# Nanobody design against a Rab-GAP TBC domain-containing protein

The target was a Rab-GAP TBC domain-containing protein from Percomorphaceae.

Target sequence: MKVQWKSVSEEQEMRNSLLRGYRNLIERDVNRTDRNNTFFSGNDNPGLTLLHDVLMTYCMYNFDLGYVQGMSDLLAPLLFVTQNEVESFWCLTGFMDLVHLNFEESQEAMKKQLLQLSLLLRALDPELCDFLDSQDSGSLCFCFRWLLIWFKREFSFEDILTLWEVLWTRLPCENFHLLVACSILESQRGELIGRSVV

Starting nanobody, numbered sequentially along the chain: QVQLQESGGGLVQAGGSLRLSCAASGTPLKHESVGWYRQAPGKEREFVAAIWWFGIPKYADSVKGRFTISRDNAKNTVYLQMNSLKPEDTAVYYCAVSLDIDLRPGNFDYWGQGTQVTVSS

Folding the sequences together gives this model.
Amino acid sequence: MKVQWKSVSEEQEMRNSLLRGYRNLIERDVNRTDRNNTFFSGNDNPGLTLLHDVLMTYCMYNFDLGYVQGMSDLLAPLLFVTQNEVESFWCLTGFMDLVHLNFEESQEAMKKQLLQLSLLLRALDPELCDFLDSQDSGSLCFCFRWLLIWFKREFSFEDILTLWEVLWTRLPCENFHLLVACSILESQRGELIGRSVV
Amino acid sequence: QVQLQESGGGLVQAGGSLRLSCAASGTPLKHESVGWYRQAPGKEREFVAAIWWFGIPKYADSVKGRFTISRDNAKNTVYLQMNSLKPEDTAVYYCAVSLDIDLRPGNFDYWGQGTQVTVSS
């Protein structure tokens, strides 16, 4: 009896601690997400409240994954388009079915994608890769956010929704987002070579 | 409320080692990018090392090969192991945390109070 009660109490305290951590992450991400868009700007904005509530709901729905920073960036455009808490939740759930491995604690999926990107870029543009290696940037860590949140911060809301529709189809291939990343790197080639990469 | 507490500073002879700790409350550090900065008297605060929330470290050129950043998720603590210390490493060392996925150094939301490291010749 005493041993069972203490064990249950310890589990409840660990879950409460995790929930407090996730709530803190969600609140901070919400407060910095797309604040330049009128749907999410200002104090007491209903858009921010919806963003918060949907993220909290998803966190509880998939508590094993919980909340990892960046998930608000996936939700914000979906919430903007649907203007509906329930629809945006299920859209986020469907999106997360495609990208949840990016947010796994082990980070093996992200590391694999960065390696795949570096190998693809070396096949396409070895000179750029040699330059990046010389700048201690050959791991392409500066591309991490592109792959984590599928370029959400790299495009306008209108353009990112269009790109995501293409990526959601998984056509022309499963890893098409890596080709998108290569295209961005090639478009910036001259600027990258002309200065240090951070 | 994210709170950071540095410890492990002190006086050490040149060539010696220290291990700094940054313990956090209010957020799991495994979800954060954590950095170490230092500031010597009369100088600007400079980047030392960071570990991104996905676990890849980055170091300033002046400390590469001598300093190692690591994370203990069970203790919610980030460490800076400082080996082969030099008098020019003398500074107040600050821990800082970023809650954003942006990997740019220097964009940190929370800072600790600092811990003094003094390296004597």
């Amino acid at each position: 009896m005493k041993v069972q009660w203490k064990s249950v109490s310890e589990e409840q305290e660990m879950r409460n601690s995790l929930l407090r951590g996730y709530r803190n992450l969600i609140e901070r991400d919400v407060n910095r997400t797309d604040r330049n868009n009128t749907f999410f700007s200002g104090n007491d904005n209903p858009g921010l409240t919806l963003l918060h509530d949907v993220l909290m709901t998803y966190c509880m729905y998939n508590f094993d994954l919980g909340y990892v920073q960046g998930m608000s960036d996936l939700l914000a455009p979906l919430l903007f388009v649907t203007q509906n808490e329930v629809e945006s939740f299920w859209c986020l759930t469907g999106f997360m079915d495609l990208v949840h491995l990016n947010f796994e604690e082990s980070q093996e999926a992200m590391k694999k994608q960065l390696l795949q990107l570096s190998l693809l870029l070396r096949a396409l543009d070895p000179e750029l890769c040699d330059f990046l290696d010389s700048q201690d940037s050959g791991s392409l860590c500066f591309c991490f956010r592109w792959l984590l949140i599928w370029f959400k911060r790299e495009f306008s809301f209108e353009d990112i929704l269009t790109l995501w529709e293409v990526l959601w189809t998984r056509l022309p291939c499963e890893n098409f987002h890596l080709l998108v990343a290569c295209s961005i790197l090639e478009s910036q080639r001259g600027e990258l070579i002309g200065r240090s990469v951070v | 409320q994210v709170q950071l507490q540095e410890s492990g500073g002190g006086l050490v002879q040149a060539g010696g080692s220290l291990r700094l700790s940054c313990a956090a409350s209010g957020t799991p550090l495994k979800h954060e990018s954590v950095g170490w900065y230092r500031q010597a008297p009369g100088k600007e605060r400079e980047f030392v090392a960071a570990i991104w929330w996905f676990g890849i470290p980055k170091y300033a050129d002046s400390v590469k090969g001598r300093f190692t950043i690591s994370r203990d998720n069970a203790k919610n603590t980030v460490y800076l192991q400082m080996n082969s210390l030099k008098p020019e490493d003398t500074a107040v060392y600050y821990c800082a945390v970023s809650l954003d996925i942006d990997l740019r150094p220097g964009n940190f939301d929370y800072w600790g109070q600092g811990t003094q490291v003094t390296v004597s010749s």

All complexes were computer models, and the binding outcomes drawn from them are predictions rather than measurements.

## 1. P28L

The edit P28L, in CDR1 of the binder, left predicted affinity about level with that of the starting design. Neither the proline nor the leucine version could be placed reliably on the target, so there were no contacts to compare. The starting design remained the running best.

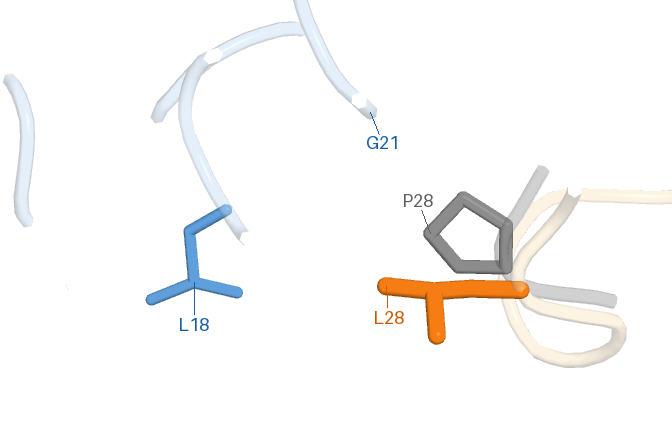
The P28L edit near target L18 and G21, with the old side chain in gray, the new one in orange and target residues in blue. The close-ups each come from a single predicted structure, whose polar contacts are dashed; the description keeps to bonds found in a majority of the models.

## 2. F54P

The F54P variant, edited in CDR2, was predicted to bind better and became the running best. The phenylalanine design had lacked a reliable placement, whereas the proline rested against target Q107, K111, L114 and F144. Proline is compact and restricts the backbone, so it may have both fitted this partly hydrophobic patch and steadied the loop.

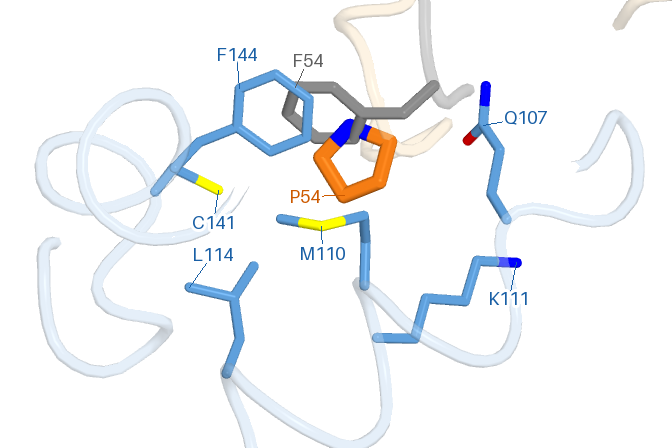
The F54P edit with target Q107, K111, L114 and F144.

## 3. H31R

With H31R in CDR1, the binder appeared to bind more tightly in the model, and the edit was carried forward. The histidine had touched target V68, E104 and E105 and hydrogen-bonded to the backbone of F103, E104 and E105. Arginine gave up those bonds and lay against V68, E105 and Q107.

Elsewhere, binder E32 and Y110 gained hydrogen bonds to target Q69 and R28, respectively, and binder I101 met target G70. A long, positive side chain plausibly suited this acidic loop, although it formed no salt bridge.

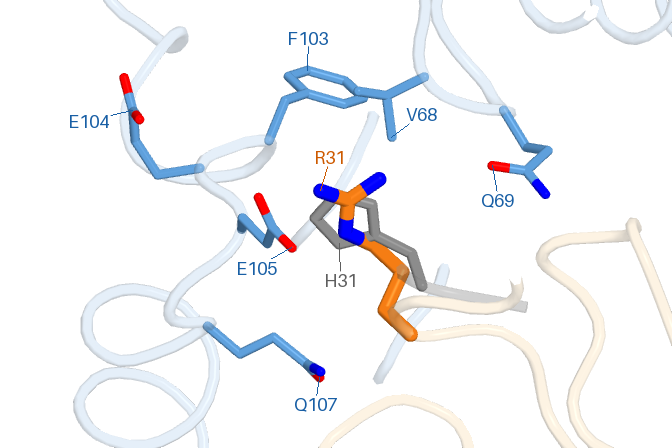
The H31R edit with target V68, F103, E104, E105 and Q107.

## 4. W53Y

The W53Y variant was predicted to bind far less avidly than the running best and was discarded. In CDR2, the tryptophan had spanned target V68, Q69, Q107, F144 and L148. Tyrosine kept all but V68, and binder E32 lost its hydrogen bond to target Q69. New contacts from binder G26, P28 and K30 to target N24, G21 and Y22 suggested that the binder had shifted. The broader indole ring probably filled this site better.

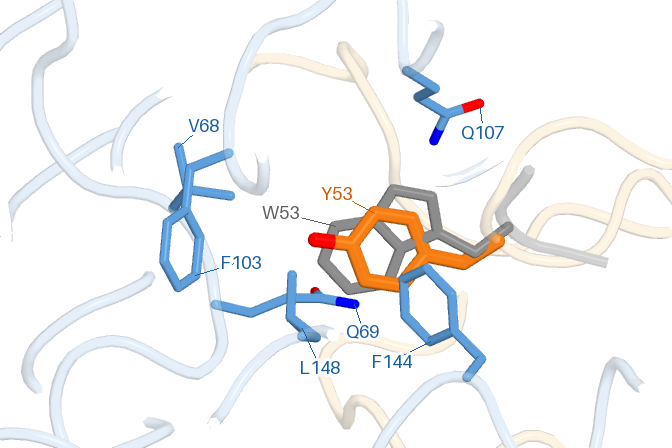
The W53Y edit with target V68, Q69, Q107, F144 and L148.

## 5. D102Q

The edit D102Q, in CDR3, brought a large loss of predicted affinity and was not kept. The aspartate had formed a salt bridge with target R145, whereas the glutamine variant had no dependable position on the target. Glutamine is longer and uncharged, and either difference could have undone the pairing.

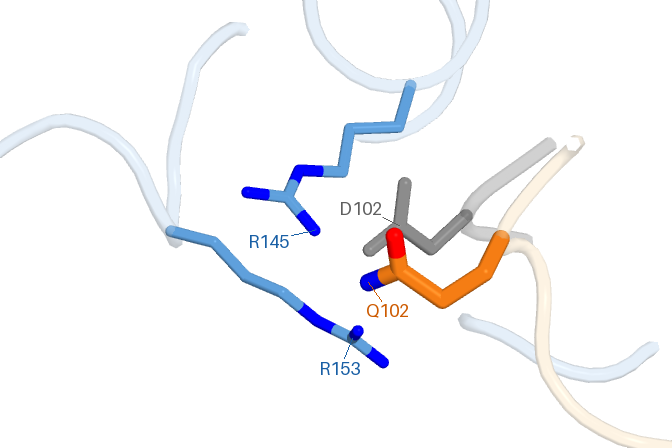
The D102Q edit with target R145 and R153.

## 6. L99V

The L99V variant, also in CDR3, was predicted to bind worse, so leucine stayed. Both side chains touched target R28, and the differences lay elsewhere. Binder R31 and I101 lost contact with target Q107 and G70, respectively, while binder K30 gained a salt bridge with target E105. The shorter valine, branched close to the backbone, may have altered how the loops sat on the target.

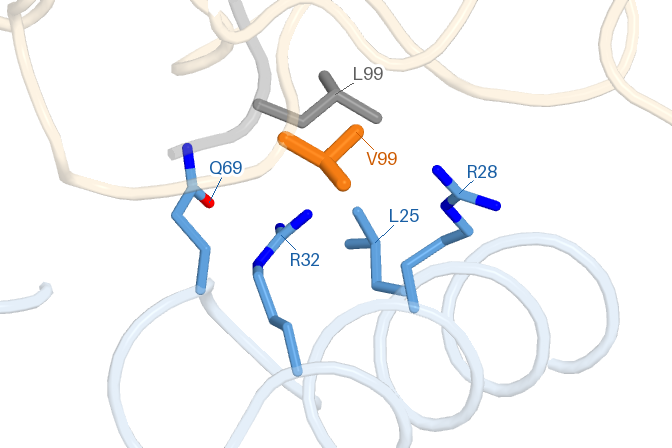
The L99V edit with target L25, R28, R32 and Q69.

## 7. L103N

With L103N in CDR3, the binder was expected to bind more tightly, and this design became the running best. The leucine had leaned on target F144. Asparagine instead lay against target C141 and hydrogen-bonded to its backbone, while binder R31 gained a hydrogen bond to the backbone of target F103.

In exchange, binder W53 lost touch with target Q107 and L148, and binder Y110 lost its bond to target R28. A small amide able to satisfy a backbone group seemed more useful here than further hydrophobic bulk.

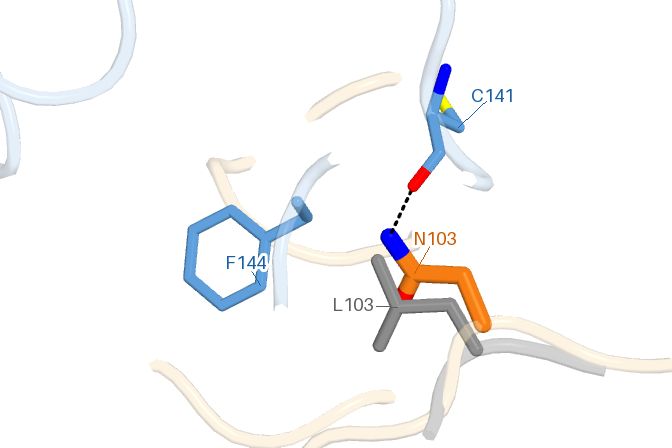
The L103N edit with target C141 and F144.

## 8. R31N

The R31N variant was likely, on the modelled complex, to bind far less avidly than the running best, and it was set aside. Asparagine preserved the arginine's contacts with target E105 and Q107 but lost V68, and its backbone hydrogen-bond partner was target E104 instead of F103. Binder P28 and K30 found new contacts, but the salt bridge from binder framework residue K64 to target D136 disappeared. The short, neutral amide apparently could not replace arginine's reach and charge.

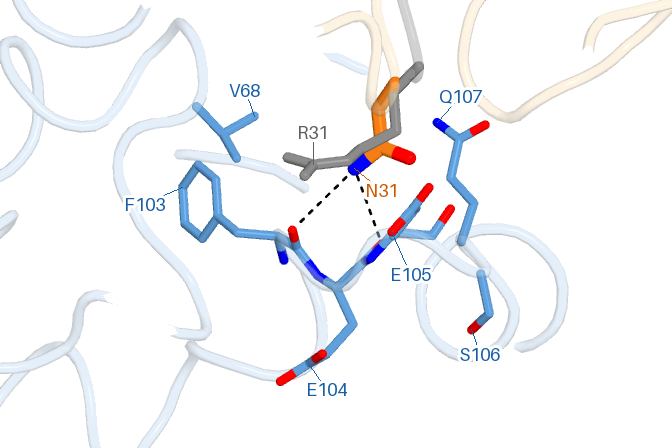
The R31N edit with target V68, F103, E104, E105 and Q107.

## 9. R31Y

For R31Y, predicted affinity fell steeply, and arginine was retained. Tyrosine still touched target V68 and E105, but the contact with Q107 and the bond to the F103 backbone were gone. Binder W53 traded target Q69 for Q107, and binder K30 gained bonds to target E105 and Q107. Since histidine, asparagine and tyrosine had each ranked below arginine, the site seemed to favor length and flexibility combined with positive charge.

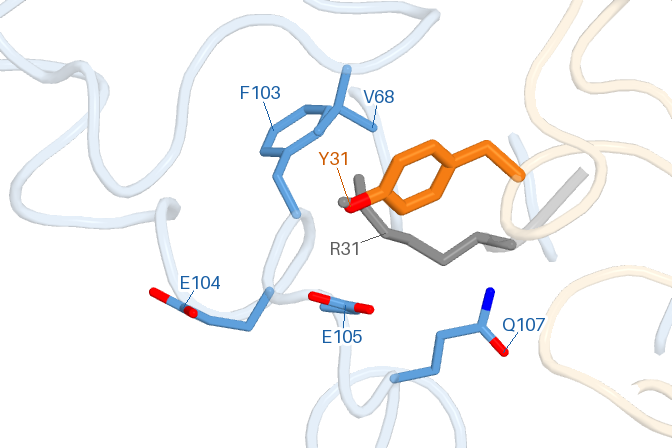
The R31Y edit with target V68, F103, E104, E105 and Q107.

## 10. P54F

The reversion P54F was predicted to bind far worse and was rejected. By this stage the proline was nestled among target Q107, M110, K111, L114 and F144, whereas phenylalanine reached only C141 and F144. Binder N103 also lost its bond to the target C141 backbone, although binder W53 regained target L148. The large ring probably did not fit the proline's niche and disturbed the neighboring site, in agreement with round 2.

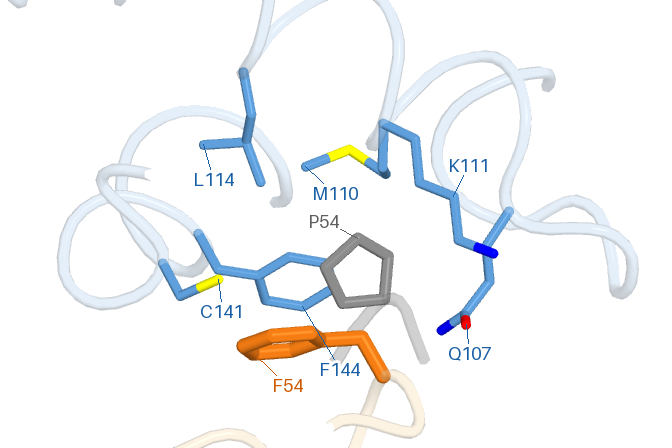
The P54F edit with target Q107, M110, K111, L114, C141 and F144.

## 11. L99T

With L99T, the binder appeared less tightly bound in the prediction, and the running best was unchanged. Threonine kept the leucine's contact with target R28 and added a hydrogen bond to it, while the backbone at this position switched its bond from target Q69 to R32. Binder W53 picked up target L148. As with valine, binder R31 lost target Q107 and binder K30 paired with target E105. The shared pattern suggested that a short, β-branched residue unsettled the interface whether or not it was polar.

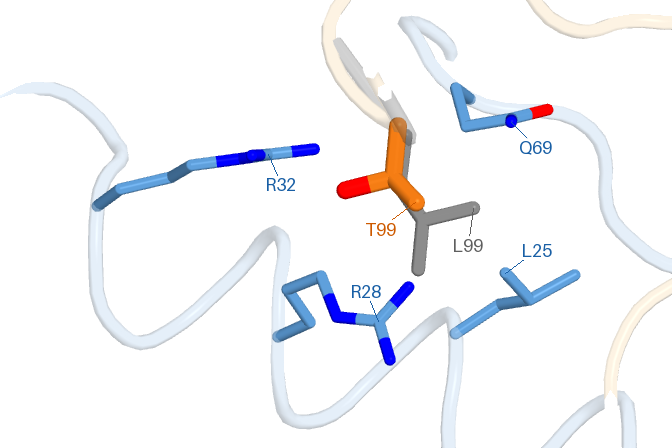
The L99T edit with target L25, R28, R32 and Q69.

## 12. D109G

The D109G variant, in CDR3, was expected to bind much less avidly than the running best and was dropped. The aspartate had made a salt bridge with target R28, while glycine made no lasting contact. Target Q69 lost its hydrogen bond from binder E32 and gained one from the backbone of binder D100. Removal of the charge pair was the simplest explanation, although glycine may also have loosened the loop.

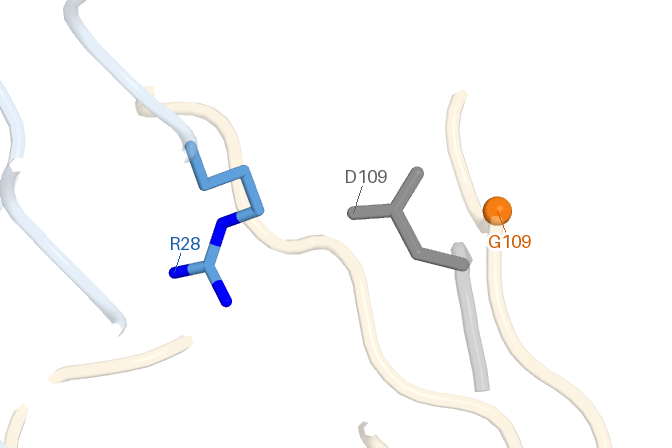
The D109G edit with target R28.

## 13. I101S

The edit I101S, in CDR3, caused a large drop in predicted affinity and was not adopted. The isoleucine had sat among target Q69, R145, L148, I149 and R153, and with serine the binder could no longer be positioned with confidence. Isoleucine probably acted as a hydrophobic anchor against L148, I149 and the aliphatic stems of the arginines, a role for which serine is too small and polar.

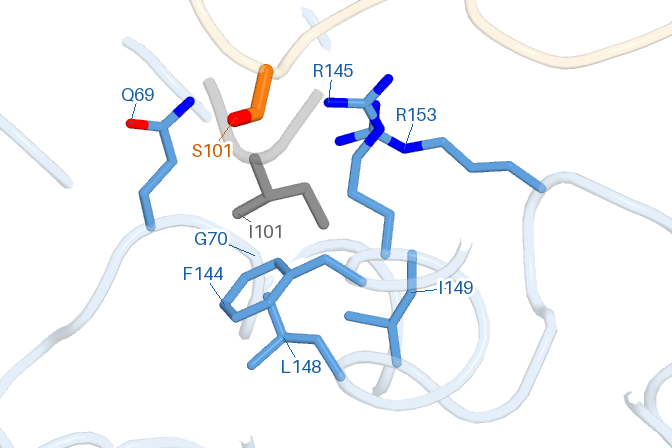
The I101S edit with target Q69, R145, L148, I149 and R153.

## 14. P54V

The P54V variant was predicted to bind worse, so proline stayed. Valine touched the same target residues, Q107, M110, K111, L114 and F144, and its backbone even added a hydrogen bond to Q107. The contacts therefore did not explain the loss. One possibility was that valine matched the size of the niche, unlike the more damaging phenylalanine, but lacked proline's hold on the loop conformation.

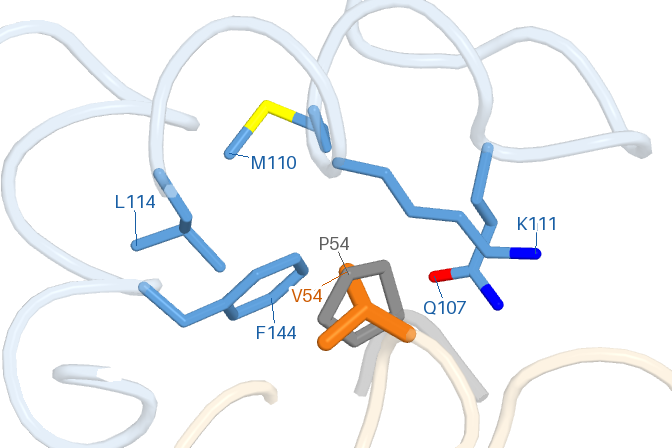
The P54V edit with target Q107, M110, K111, L114 and F144.

## 15. D102H

With D102H, the binder was computed to bind far less tightly, and the edit was discarded. In the running best, the aspartate lay against target R145 and formed salt bridges with both R145 and R153. Histidine, like glutamine earlier, left the placement of the binder uncertain. A bulkier ring without negative charge was presumably a poor partner for these arginines.

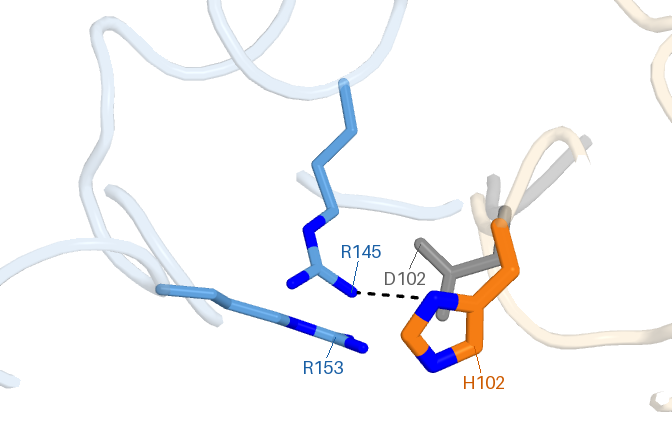
The D102H edit with target R145 and R153.

## 16. K58R

The K58R variant, in CDR2, was predicted to bind about as well as the running best, and lysine was kept. The lysine had hydrogen-bonded to the backbone of target D136. Arginine preserved that bond, lay against D136 and added a salt bridge to it, while binder Y110 recovered its bond to target R28. These additions brought no clear benefit, perhaps because binder K64 already supplied D136 with a positive partner.

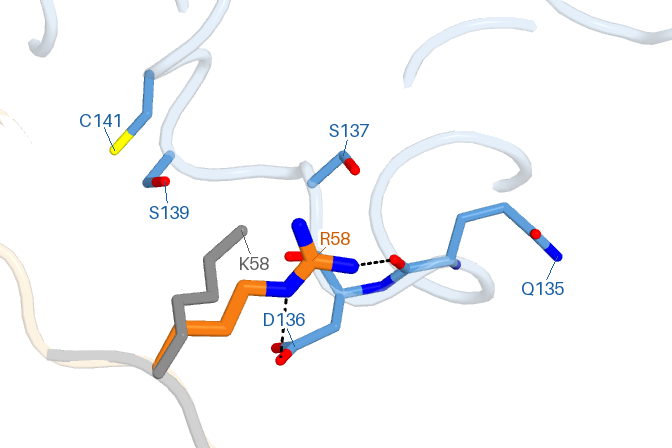
The K58R edit with target D136 and its neighbors Q135, S137 and S139.

## 17. D102N

The edit D102N lowered predicted affinity sharply and was not kept. The aspartate's salt bridges with target R145 and R153 gave way to a hydrogen bond with R145, and binder P105 gained a contact with target V198. Asparagine has nearly the shape of aspartate, so this result, together with those for glutamine and histidine, pointed to negative charge as the essential property.

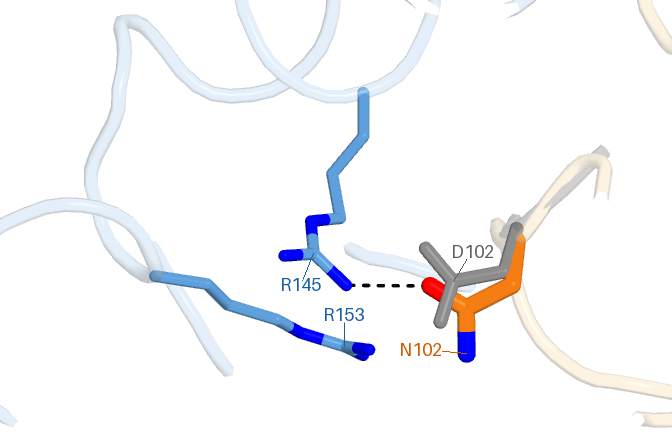
The D102N edit with target R145 and R153.

## The best design and the preferences of the target

The best design was that of round 7, carrying H31R/F54P/L103N. It was predicted to bind far better than the starting nanobody, and its interface was modelled with confidence.

Final sequence: QVQLQESGGGLVQAGGSLRLSCAASGTPLKRESVGWYRQAPGKEREFVAAIWWPGIPKYADSVKGRFTISRDNAKNTVYLQMNSLKPEDTAVYYCAVSLDIDNRPGNFDYWGQGTQVTVSS

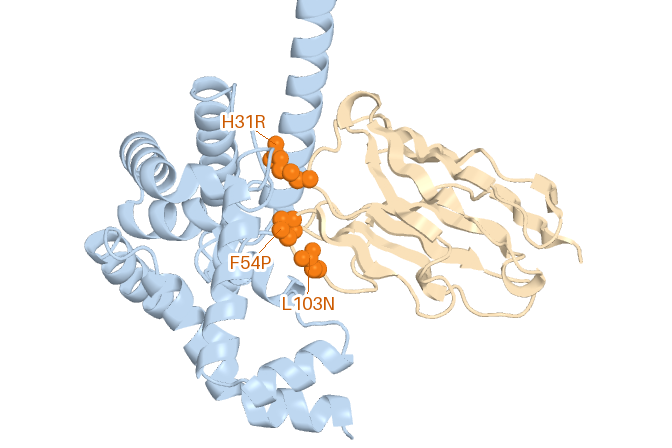
The whole final complex, with the target in pale blue, the binder in pale orange and the side chains that differ from the start as orange spheres.

The predictions favored a CDR3 that met the target's arginines with acidic side chains around a hydrophobic anchor. Binder D102 paired with target R145 and R153, binder D109 paired with target R28, and binder I101 rested against target L148 and I149. Binder D100 also bridged to target R32 and R153, although it was never varied. Leucine was preferred at binder position 99, and asparagine at 103, where it bonded to the target C141 backbone.

In the other loops, the models favored arginine at binder position 31 beside target V68, E105 and Q107, tryptophan at 53 against target Q69 and F144, and a compact, rigid proline at 54 by target M110, L114 and F144. Binder position 58 accepted lysine or arginine near target D136.

The predictions argued against removing the binder's negative charge at 102 or 109, placing a small polar residue at 101, or putting a short β-branched one at 99. They also disfavored neutral replacements at 31, a smaller ring at 53 and a bulky one at 54. An added hydrogen bond or salt bridge did not by itself ensure better predicted binding, and side-chain shape and charge were the more useful guides.